Minibinder substitutions against a bacterial NAD(P)H-dependent oxidoreductase

The starting design is an 83-residue helical minibinder that rests its first and third helices against a bacterial NAD(P)H-dependent oxidoreductase. All structures and outcomes here come from computation, and none from experiment.

Target sequence: MTVALINASPKVKGSSSGILLNDLKECLGTKVDIEEICLRTSKLTQEIIEKLKKADTWVVAFPLYVDTLPSHLIACLKQLEKMTWKNKNLSIYGIANCGFYEGNQAEPALNVLKNWCAKAGCAYKGSLGIGGGGAIAVSGNMSGKAGLRANIYKAMKKFADRIIKKEGEVNKYATVAFPRFVYKIAAQNSWRKMIKANGGKTKDLSRRLDEEPADVKVQRKIVYEQ

Starting design: SDADEMENILEDMLAYVEREYAEAVAAGDDPERAQAIKDIIDRINQLLALVRKSKSSGLSESEARELIRLGPLFMRSLDAVFQ

Predicted structure:
Amino acid sequence: MTVALINASPKVKGSSSGILLNDLKECLGTKVDIEEICLRTSKLTQEIIEKLKKADTWVVAFPLYVDTLPSHLIACLKQLEKMTWKNKNLSIYGIANCGFYEGNQAEPALNVLKNWCAKAGCAYKGSLGIGGGGAIAVSGNMSGKAGLRANIYKAMKKFADRIIKKEGEVNKYATVAFPRFVYKIAAQNSWRKMIKANGGKTKDLSRRLDEEPADVKVQRKIVYEQ
Amino acid sequence: SDADEMENILEDMLAYVEREYAEAVAAGDDPERAQAIKDIIDRINQLLALVRKSKSSGLSESEARELIRLGPLFMRSLDAVFQ
Repeated sequence: MTVALINASPKVKGSSSGILLNDLKECLGTKVDIEEICLRTSKLTQEIIEKLKKADTWVVAFPLYVDTLPSHLIACLKQLEKMTWKNKNLSIYGIANCGFYEGNQAEPALNVLKNWCAKAGCAYKGSLGIGGGGAIAVSGNMSGKAGLRANIYKAMKKFADRIIKKEGEVNKYATVAFPRFVYKIAAQNSWRKMIKANGGKTKDLSRRLDEEPADVKVQRKIVYEQ
Repeated sequence: SDADEMENILEDMLAYVEREYAEAVAAGDDPERAQAIKDIIDRINQLLALVRKSKSSGLSESEARELIRLGPLFMRSLDAVFQ
């Protein structure tokens, strides 16, 4: 089994997509062969094409730009759909990162990737949508197992296990631990009771800041294989 | 504790962002970016002050609300500059 880890961030250095793929690579370990690919521009070199052809599984990691795929990634995908893939059992996974706290804001962009898979004749196996993209970008020298990315890393372990088993699943979502700690510190001083007495603002703020990232449990089964 | 963990995260972020600031100043070709990075350093120090106070003497109601307010603003600032 050969997995292509595709960093589709246009950023030359220190991309959140790159940091997330390093976490995934760690979780995959030595169980699979890995091809590492950077798609920073719309140009598909022969070297990139040969690496993509070696892999039976692609993991495409990208940031959200204007709530969708980066334009250079779209251009790469348009070139790739002209290639013949029908004799390959190619499986496609995604990792989208966005600046919003909740990773589910990536869902429309992940649907674009899914629709591309249907058009190109490959199997969309599901994706991981990640919130807190800017904070991830400044965490590259930290371990993913603890601290800021700890919840994301737990999701990456499950995602890696699904990839190794060649399993598909509905999209899953995770985010950084940072806003949750804000609420925990404030709650230790019993201020939470006082805020709740003031009404609905506490509910809205609590939902965005204090909630632990969790899988979206709304399941929509979509048949990707024909 | 959660406050200790948050302090460690903020200190690691501060070290990274201070290095980015020094590089941006040394390059000298984008003063707006350098200023945006400096503003992020200032926000990290505001958050650190509140987190450290929470550990030593606790936070007042207004300080707890300020911490809750600053978190999302800081996250958006990071996204605007570093994503």

The binder's two helices cover a largely hydrophobic target surface that includes Ala135, Val138, Phe178, Phe181, Val182 and Ile185. Its C-terminus reaches toward the target's Lys11, Asn97 and Cys98.

Each design modifies the parent sequence, meaning the best one so far, and is compared with it. Substituted residues always belong to the binder, and the residues they contact belong to the target.

Design 1. Methionine 13 goes to isoleucine and phenylalanine 82 to aspartate. Met13, in helix 1, lies against the target's Ala135, Val138 and Leu148, while Phe82, in helix 3, touches Val138 and hydrogen-bonds through its backbone to Lys11. With both substitutions, the complex is predicted to form far less readily. No reliable pose emerges. Branching at position 13 or charge at 82 could each disturb the packing around Val138.

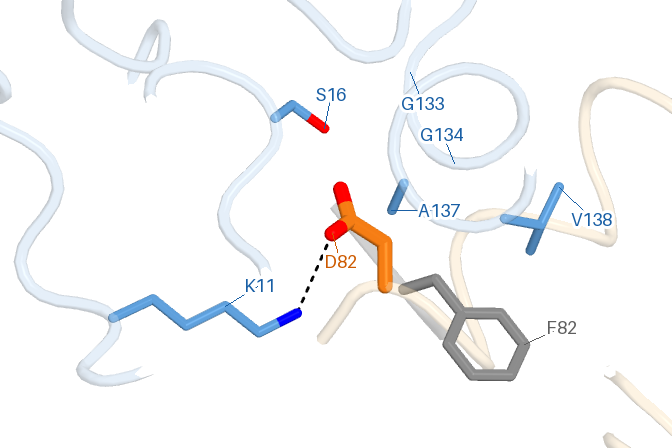
Phenylalanine 82 to aspartate near Lys11 and Val138, with the old side chain gray, the new one orange and target residues blue. In every panel, a dashed line is a polar contact in that particular model; the text goes by what most predictions agree on, which may be fewer bonds.

Design 2. Isoleucine 68 goes to valine and phenylalanine 82 to leucine. Ile68, in helix 3, meets the target's Val182, Tyr183 and Ala186, and Phe82 rests on Val138. This variant is dropped, as its predicted binding is much worse. Its placement on the target is uncertain. Both replacements are hydrophobic but smaller, so lost packing is plausible at either site.

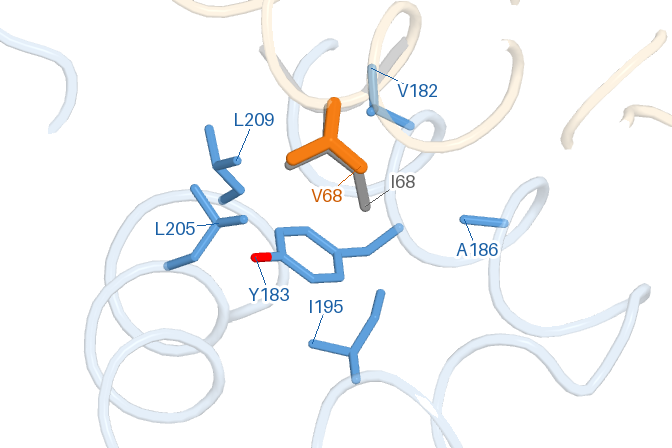
Isoleucine 68 to valine, overlaid on the parent's pose near the target's Val182, Tyr183 and Ala186.

Design 3. Leucine 10, which sits in helix 1 against the target's Phe178, goes to glutamate. Should this substitution be made, recognition of the target is expected to deteriorate sharply. The model finds no convincing arrangement for the complex. The likely cause is the cost of burying a carboxylate against an aromatic ring.

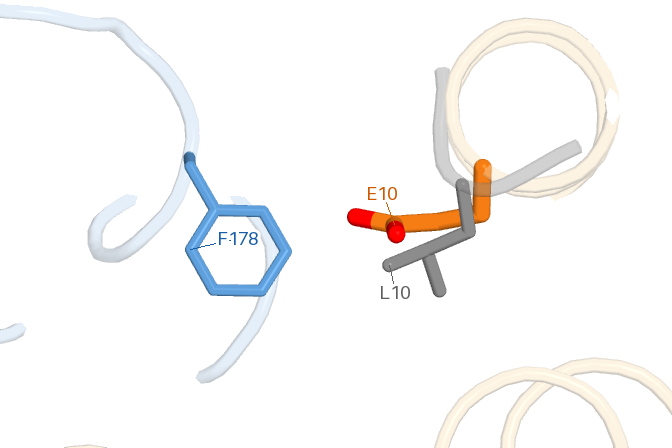
Leucine 10 to glutamate, overlaid on the parent's pose beside the target's Phe178.

Design 4. Valine 51 goes to tryptophan and phenylalanine 82 to asparagine. Val51, in helix 2, only grazes the target's Ile185, whereas Phe82 contacts Val138 and Lys11. The variant is predicted to bind far less strongly than the parent sequence. It has no dependable pose. Tryptophan may crowd the helices, but every design that replaces Phe82 has fared badly. That suggests the ring matters, although it is never changed alone.

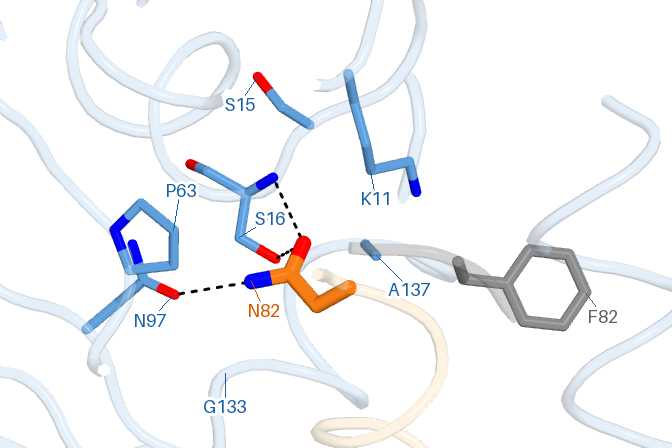
Phenylalanine 82 to asparagine, with the target's Lys11, Asn97, Gly133 and Ala137.

Design 5. Consider serine 60 to threonine, in the loop before helix 3, where serine makes no lasting target contact. Predicted affinity is essentially neither raised nor lowered. Thr60 brushes the target's Lys193, and the binder's Ala3 loses contact with Ile185. An extra methyl group at the rim seems to matter little, and the parent sequence stays.

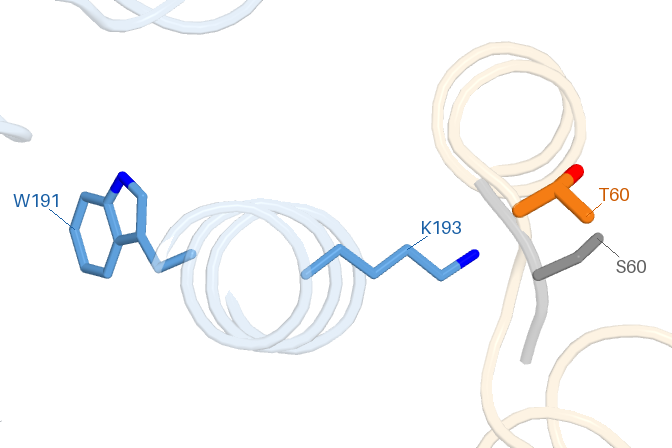
Serine 60 to threonine near the target's Trp191 and Lys193.

Design 6. Aspartate 2 goes to tyrosine and aspartate 12 to glutamine, both in helix 1. Asp2 lies against the target's Lys184, and Asp12 against Met142. If the binder takes both, the complex is predicted to form more readily, and this becomes the parent sequence. Tyr2 keeps Lys184 and adds Phe181, Gln12 stays on Met142, and the binder's Leu59 gains a backbone hydrogen bond to Lys193. Aromatic packing and a neutral neighbor for methionine could both help, so neither substitution can take sole credit.

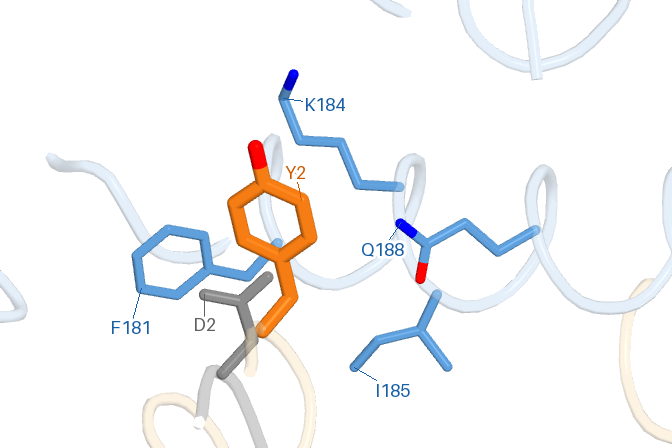
Aspartate 2 to tyrosine, with the target's Phe181, Lys184 and Ile185.

Design 7. Leucine 59 goes to phenylalanine. This loop residue touches the target's Asn189 and makes backbone hydrogen bonds to Asn189 and Lys193. Predicted binding is worse, so the variant is set aside. Phe59 contacts Ile185, Ala186 and Asn189, but the hydrogen bonds disappear, and Tyr2 replaces Ala3 as a binder contact for Ile185. The ring probably shifts the loop, costing more than its packing returns.

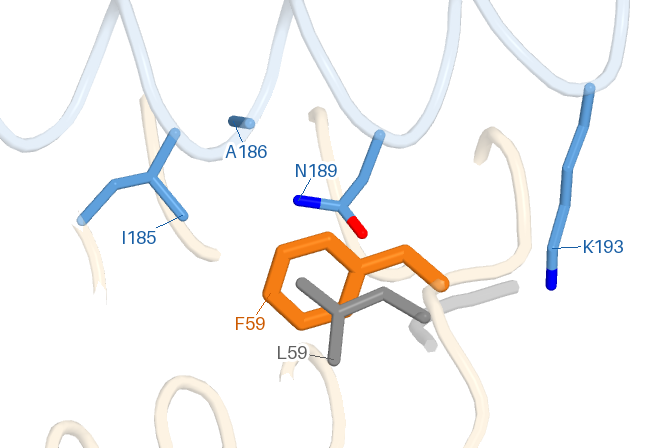
Leucine 59 to phenylalanine, with the target's Ile185, Ala186, Asn189 and Lys193.

Design 8. Proline 72, a helix 3 residue with no persistent target contact, goes to aspartate. Recognition of the target is expected to continue about as before. Asp72 also finds no regular partner, which probably explains why the charge is tolerated. The substitution is not carried forward.

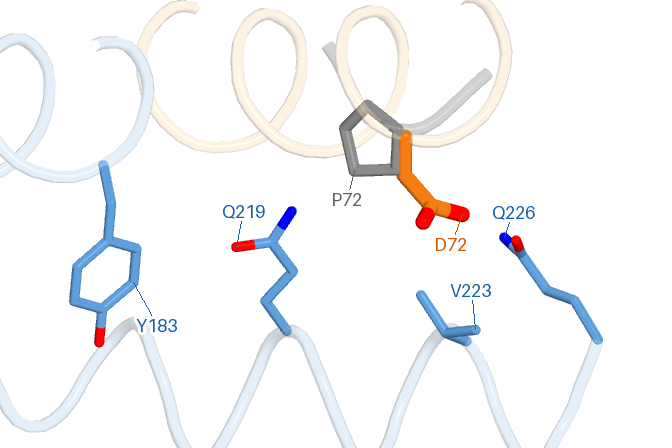
Proline 72 to aspartate, with the target's Tyr183, Gln219 and Val223.

Design 9. Glutamine 83, the binder's last residue, goes to aspartate. Gln83 hydrogen-bonds to the target's Asn97, including its backbone, and lies against Cys98 and Gly133. In the prediction, the variant binds much less strongly than the parent sequence. Asp83 retains only Gly133. It is probably too short to fill the site, and it adds a negative charge beside the terminal carboxylate.

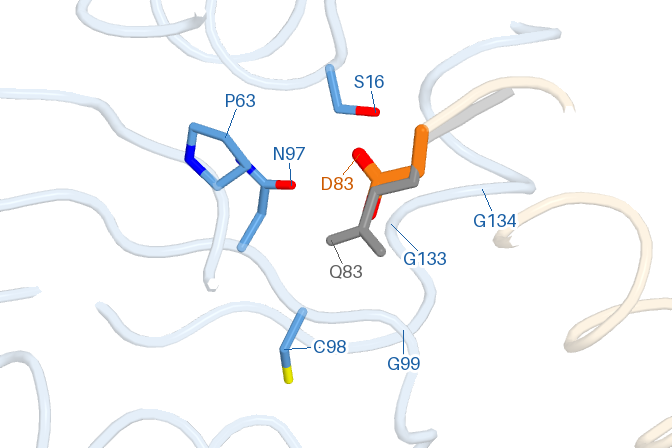
Glutamine 83 to aspartate, with the target's Asn97, Cys98 and Gly133.

Design 10. Consider glutamine 83 to methionine, again replacing the residue that contacts the target's Asn97, Cys98 and Gly133. Predicted affinity is raised, and this design becomes the parent sequence. Met83 gives up the bonds to Asn97 but keeps Cys98 and Gly133, reaches Leu64, and hydrogen-bonds through its backbone to Tyr65. The site appears to value a long, flexible, uncharged side chain more than the particular bonds to Asn97.

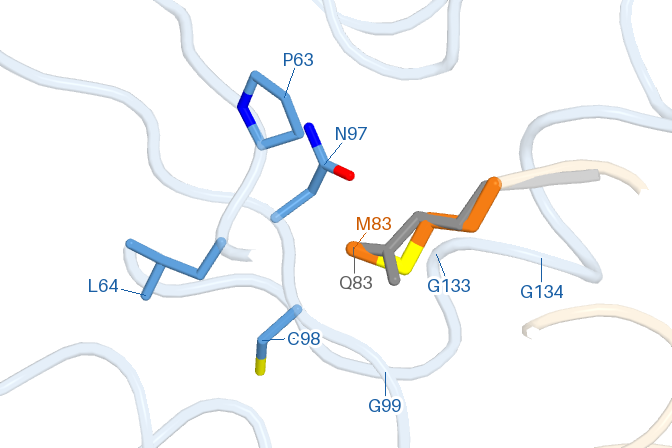
Glutamine 83 to methionine, with the target's Leu64, Asn97, Cys98 and Gly133.

Design 11. Tyrosine 16, which rests on the target's Val138 from helix 1, goes to leucine. With this substitution, the complex is expected to form far less readily. The binder can no longer be placed with confidence. Hydrophobicity alone seems insufficient here, and the broad tyrosine ring may be needed to cover Val138.

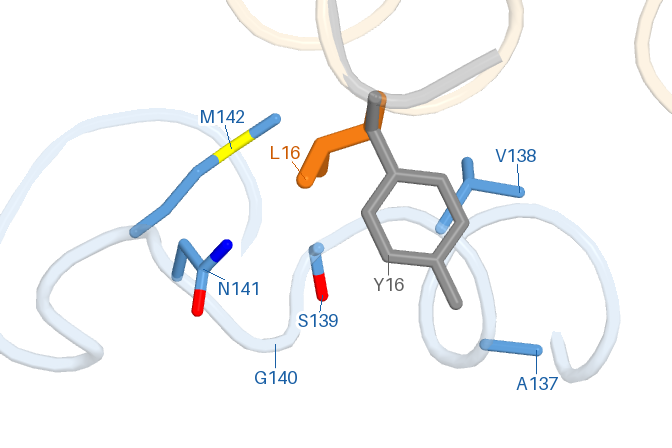
Tyrosine 16 to leucine, overlaid on the parent's pose near the target's Val138 and Met142.

Design 12. Leucine 10 goes to valine and tyrosine 16 to methionine. Leu10 contacts the target's Phe178, and Tyr16 contacts Val138. The variant is dropped for much poorer predicted binding. Val10 still touches Phe178, and Met16 meets Ser139 and Met142 as well as Val138, so the contacts do not explain the loss. Removing the ring fits the result of design 11, but the shorter valine may also contribute.

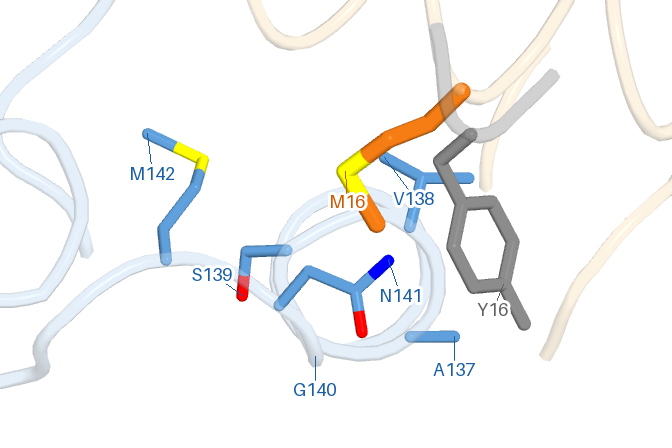
Tyrosine 16 to methionine, with the target's Val138, Ser139 and Met142.

Design 13. Methionine 75 goes to leucine in helix 3, where it lies against the target's Ala135, Phe178 and Pro179. Should this be made, predicted recognition remains about the same. Leu75 loses Ala135 but holds Phe178 and Pro179, which apparently suffices. The parent sequence keeps methionine.

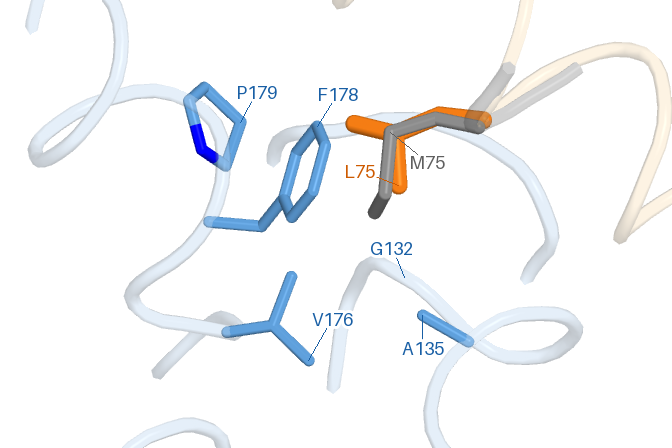
Methionine 75 to leucine, with the target's Ala135, Phe178 and Pro179.

Design 14. Aspartate 79 goes to threonine. In the current parent sequence, this helix 3 residue touches the target's Gly99 and hydrogen-bonds to the backbone of Phe100 and Gly134. Modelled binding is far weaker than the parent's. No trustworthy pose results. A carboxylate suits exposed backbone NH groups, and a threonine hydroxyl probably cannot bridge both target segments.

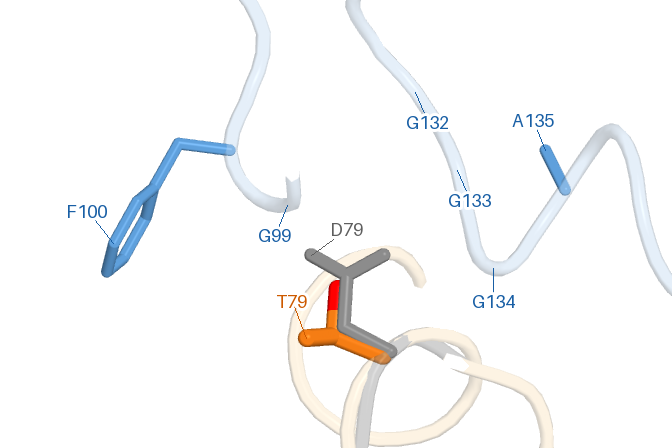
Aspartate 79 to threonine, overlaid on the parent's pose near the target's Gly99, Phe100 and Gly134.

Design 15. Consider glutamine 12 to asparagine together with glutamate 23 to lysine, both in helix 1. Gln12 touches the target's Met142, while Glu23 has no regular target partner. Predicted affinity is greatly lowered. The pose is unresolved, and the earlier contacts offer little explanation, since the similarly short aspartate was tolerated at position 12. Asparagine's weak helix preference or the charge reversal might unsettle the helix.

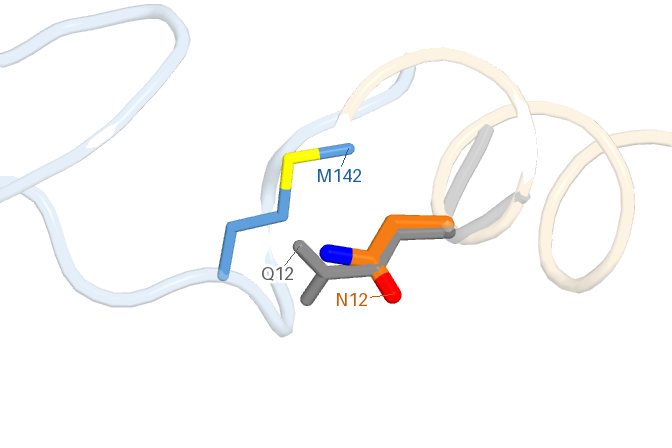
Glutamine 12 to asparagine, overlaid on the parent's pose beside the target's Met142.

Design 16. Leucine 67 goes to tyrosine and methionine 83 to phenylalanine. Leu67, in helix 3, meets the target's Ile185, and Met83 contacts Leu64, Tyr65, Cys98 and Gly133. If both are substituted, the complex is predicted to form much less readily. The model settles on no clear binding mode. Either rigid ring could be too bulky for a space that an aliphatic side chain fits.

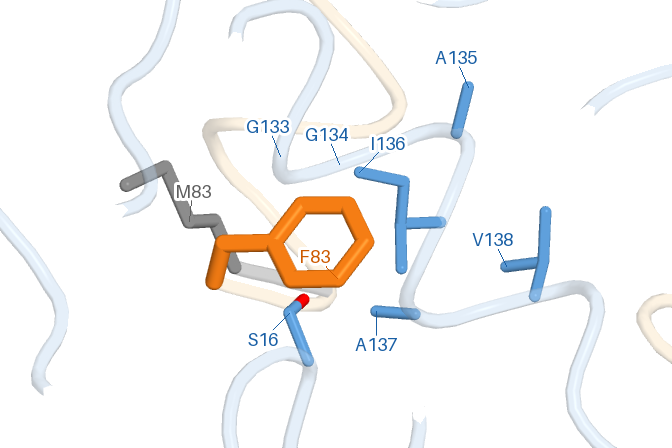
Methionine 83 to phenylalanine, overlaid on the parent's pose near the target's Gly133, Gly134 and Ala137.

Design 17. Glutamate 61, near the start of helix 3, goes to leucine. In the parent sequence it only skims the target's Ser190 and Lys193. The variant shows no real gain or loss in predicted binding and is not adopted. Leu61 makes no sustained contact, consistent with a peripheral position that contributes little.

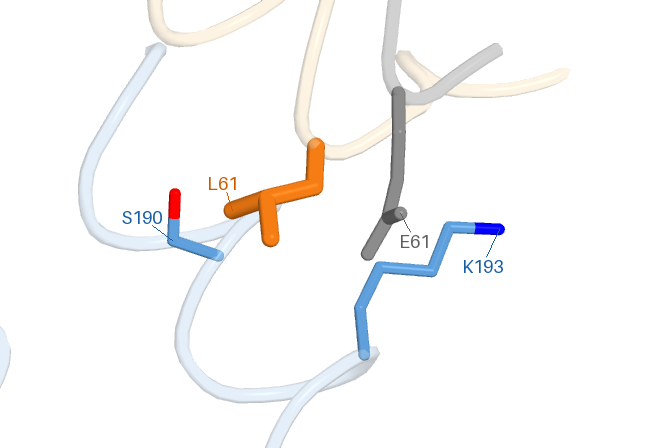
Glutamate 61 to leucine near the target's Ser190 and Lys193.

The best overall is design 10, which carries aspartate 2 to tyrosine, aspartate 12 to glutamine and glutamine 83 to methionine. It is predicted to bind far better than the starting design, and its interface is modelled with confidence.

Final design: SYADEMENILEQMLAYVEREYAEAVAAGDDPERAQAIKDIIDRINQLLALVRKSKSSGLSESEARELIRLGPLFMRSLDAVFM

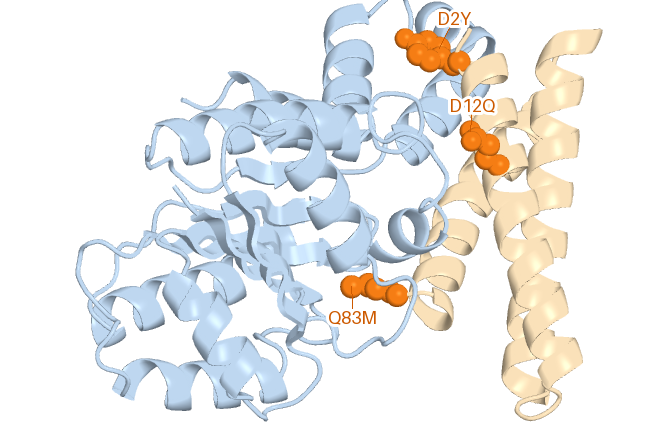
The whole final complex, with the target pale blue, the binder pale orange and side chains that differ from the start as orange spheres.

Against this target, the predictions favor close hydrophobic coverage from helices 1 and 3. The binder's Met6, Leu10, Phe74 and Met75 gather around the target's Phe178, with leucine also acceptable at 75. The binder's Met13, Tyr16, Leu78 and Phe82 surround Val138, and Leu67 and Ile68 cover Ile185 and Ala186. The ring at binder position 16 appears important, as does the one at 82, though the latter evidence comes only from paired substitutions.

Near the C-terminus, the predictions favor aspartate at binder position 79 to engage the target's backbone, and a long, flexible methionine at 83. Tyr2 and Gln12 are favored as a pair, while positions 60, 61 and 72 are indifferent to the changes tried. The predictions argue against a negative charge at 10 or 83, threonine at 79, phenylalanine at 59 and, more tentatively, smaller side chains in the hydrophobic core or added rings at 51, 67 and 83.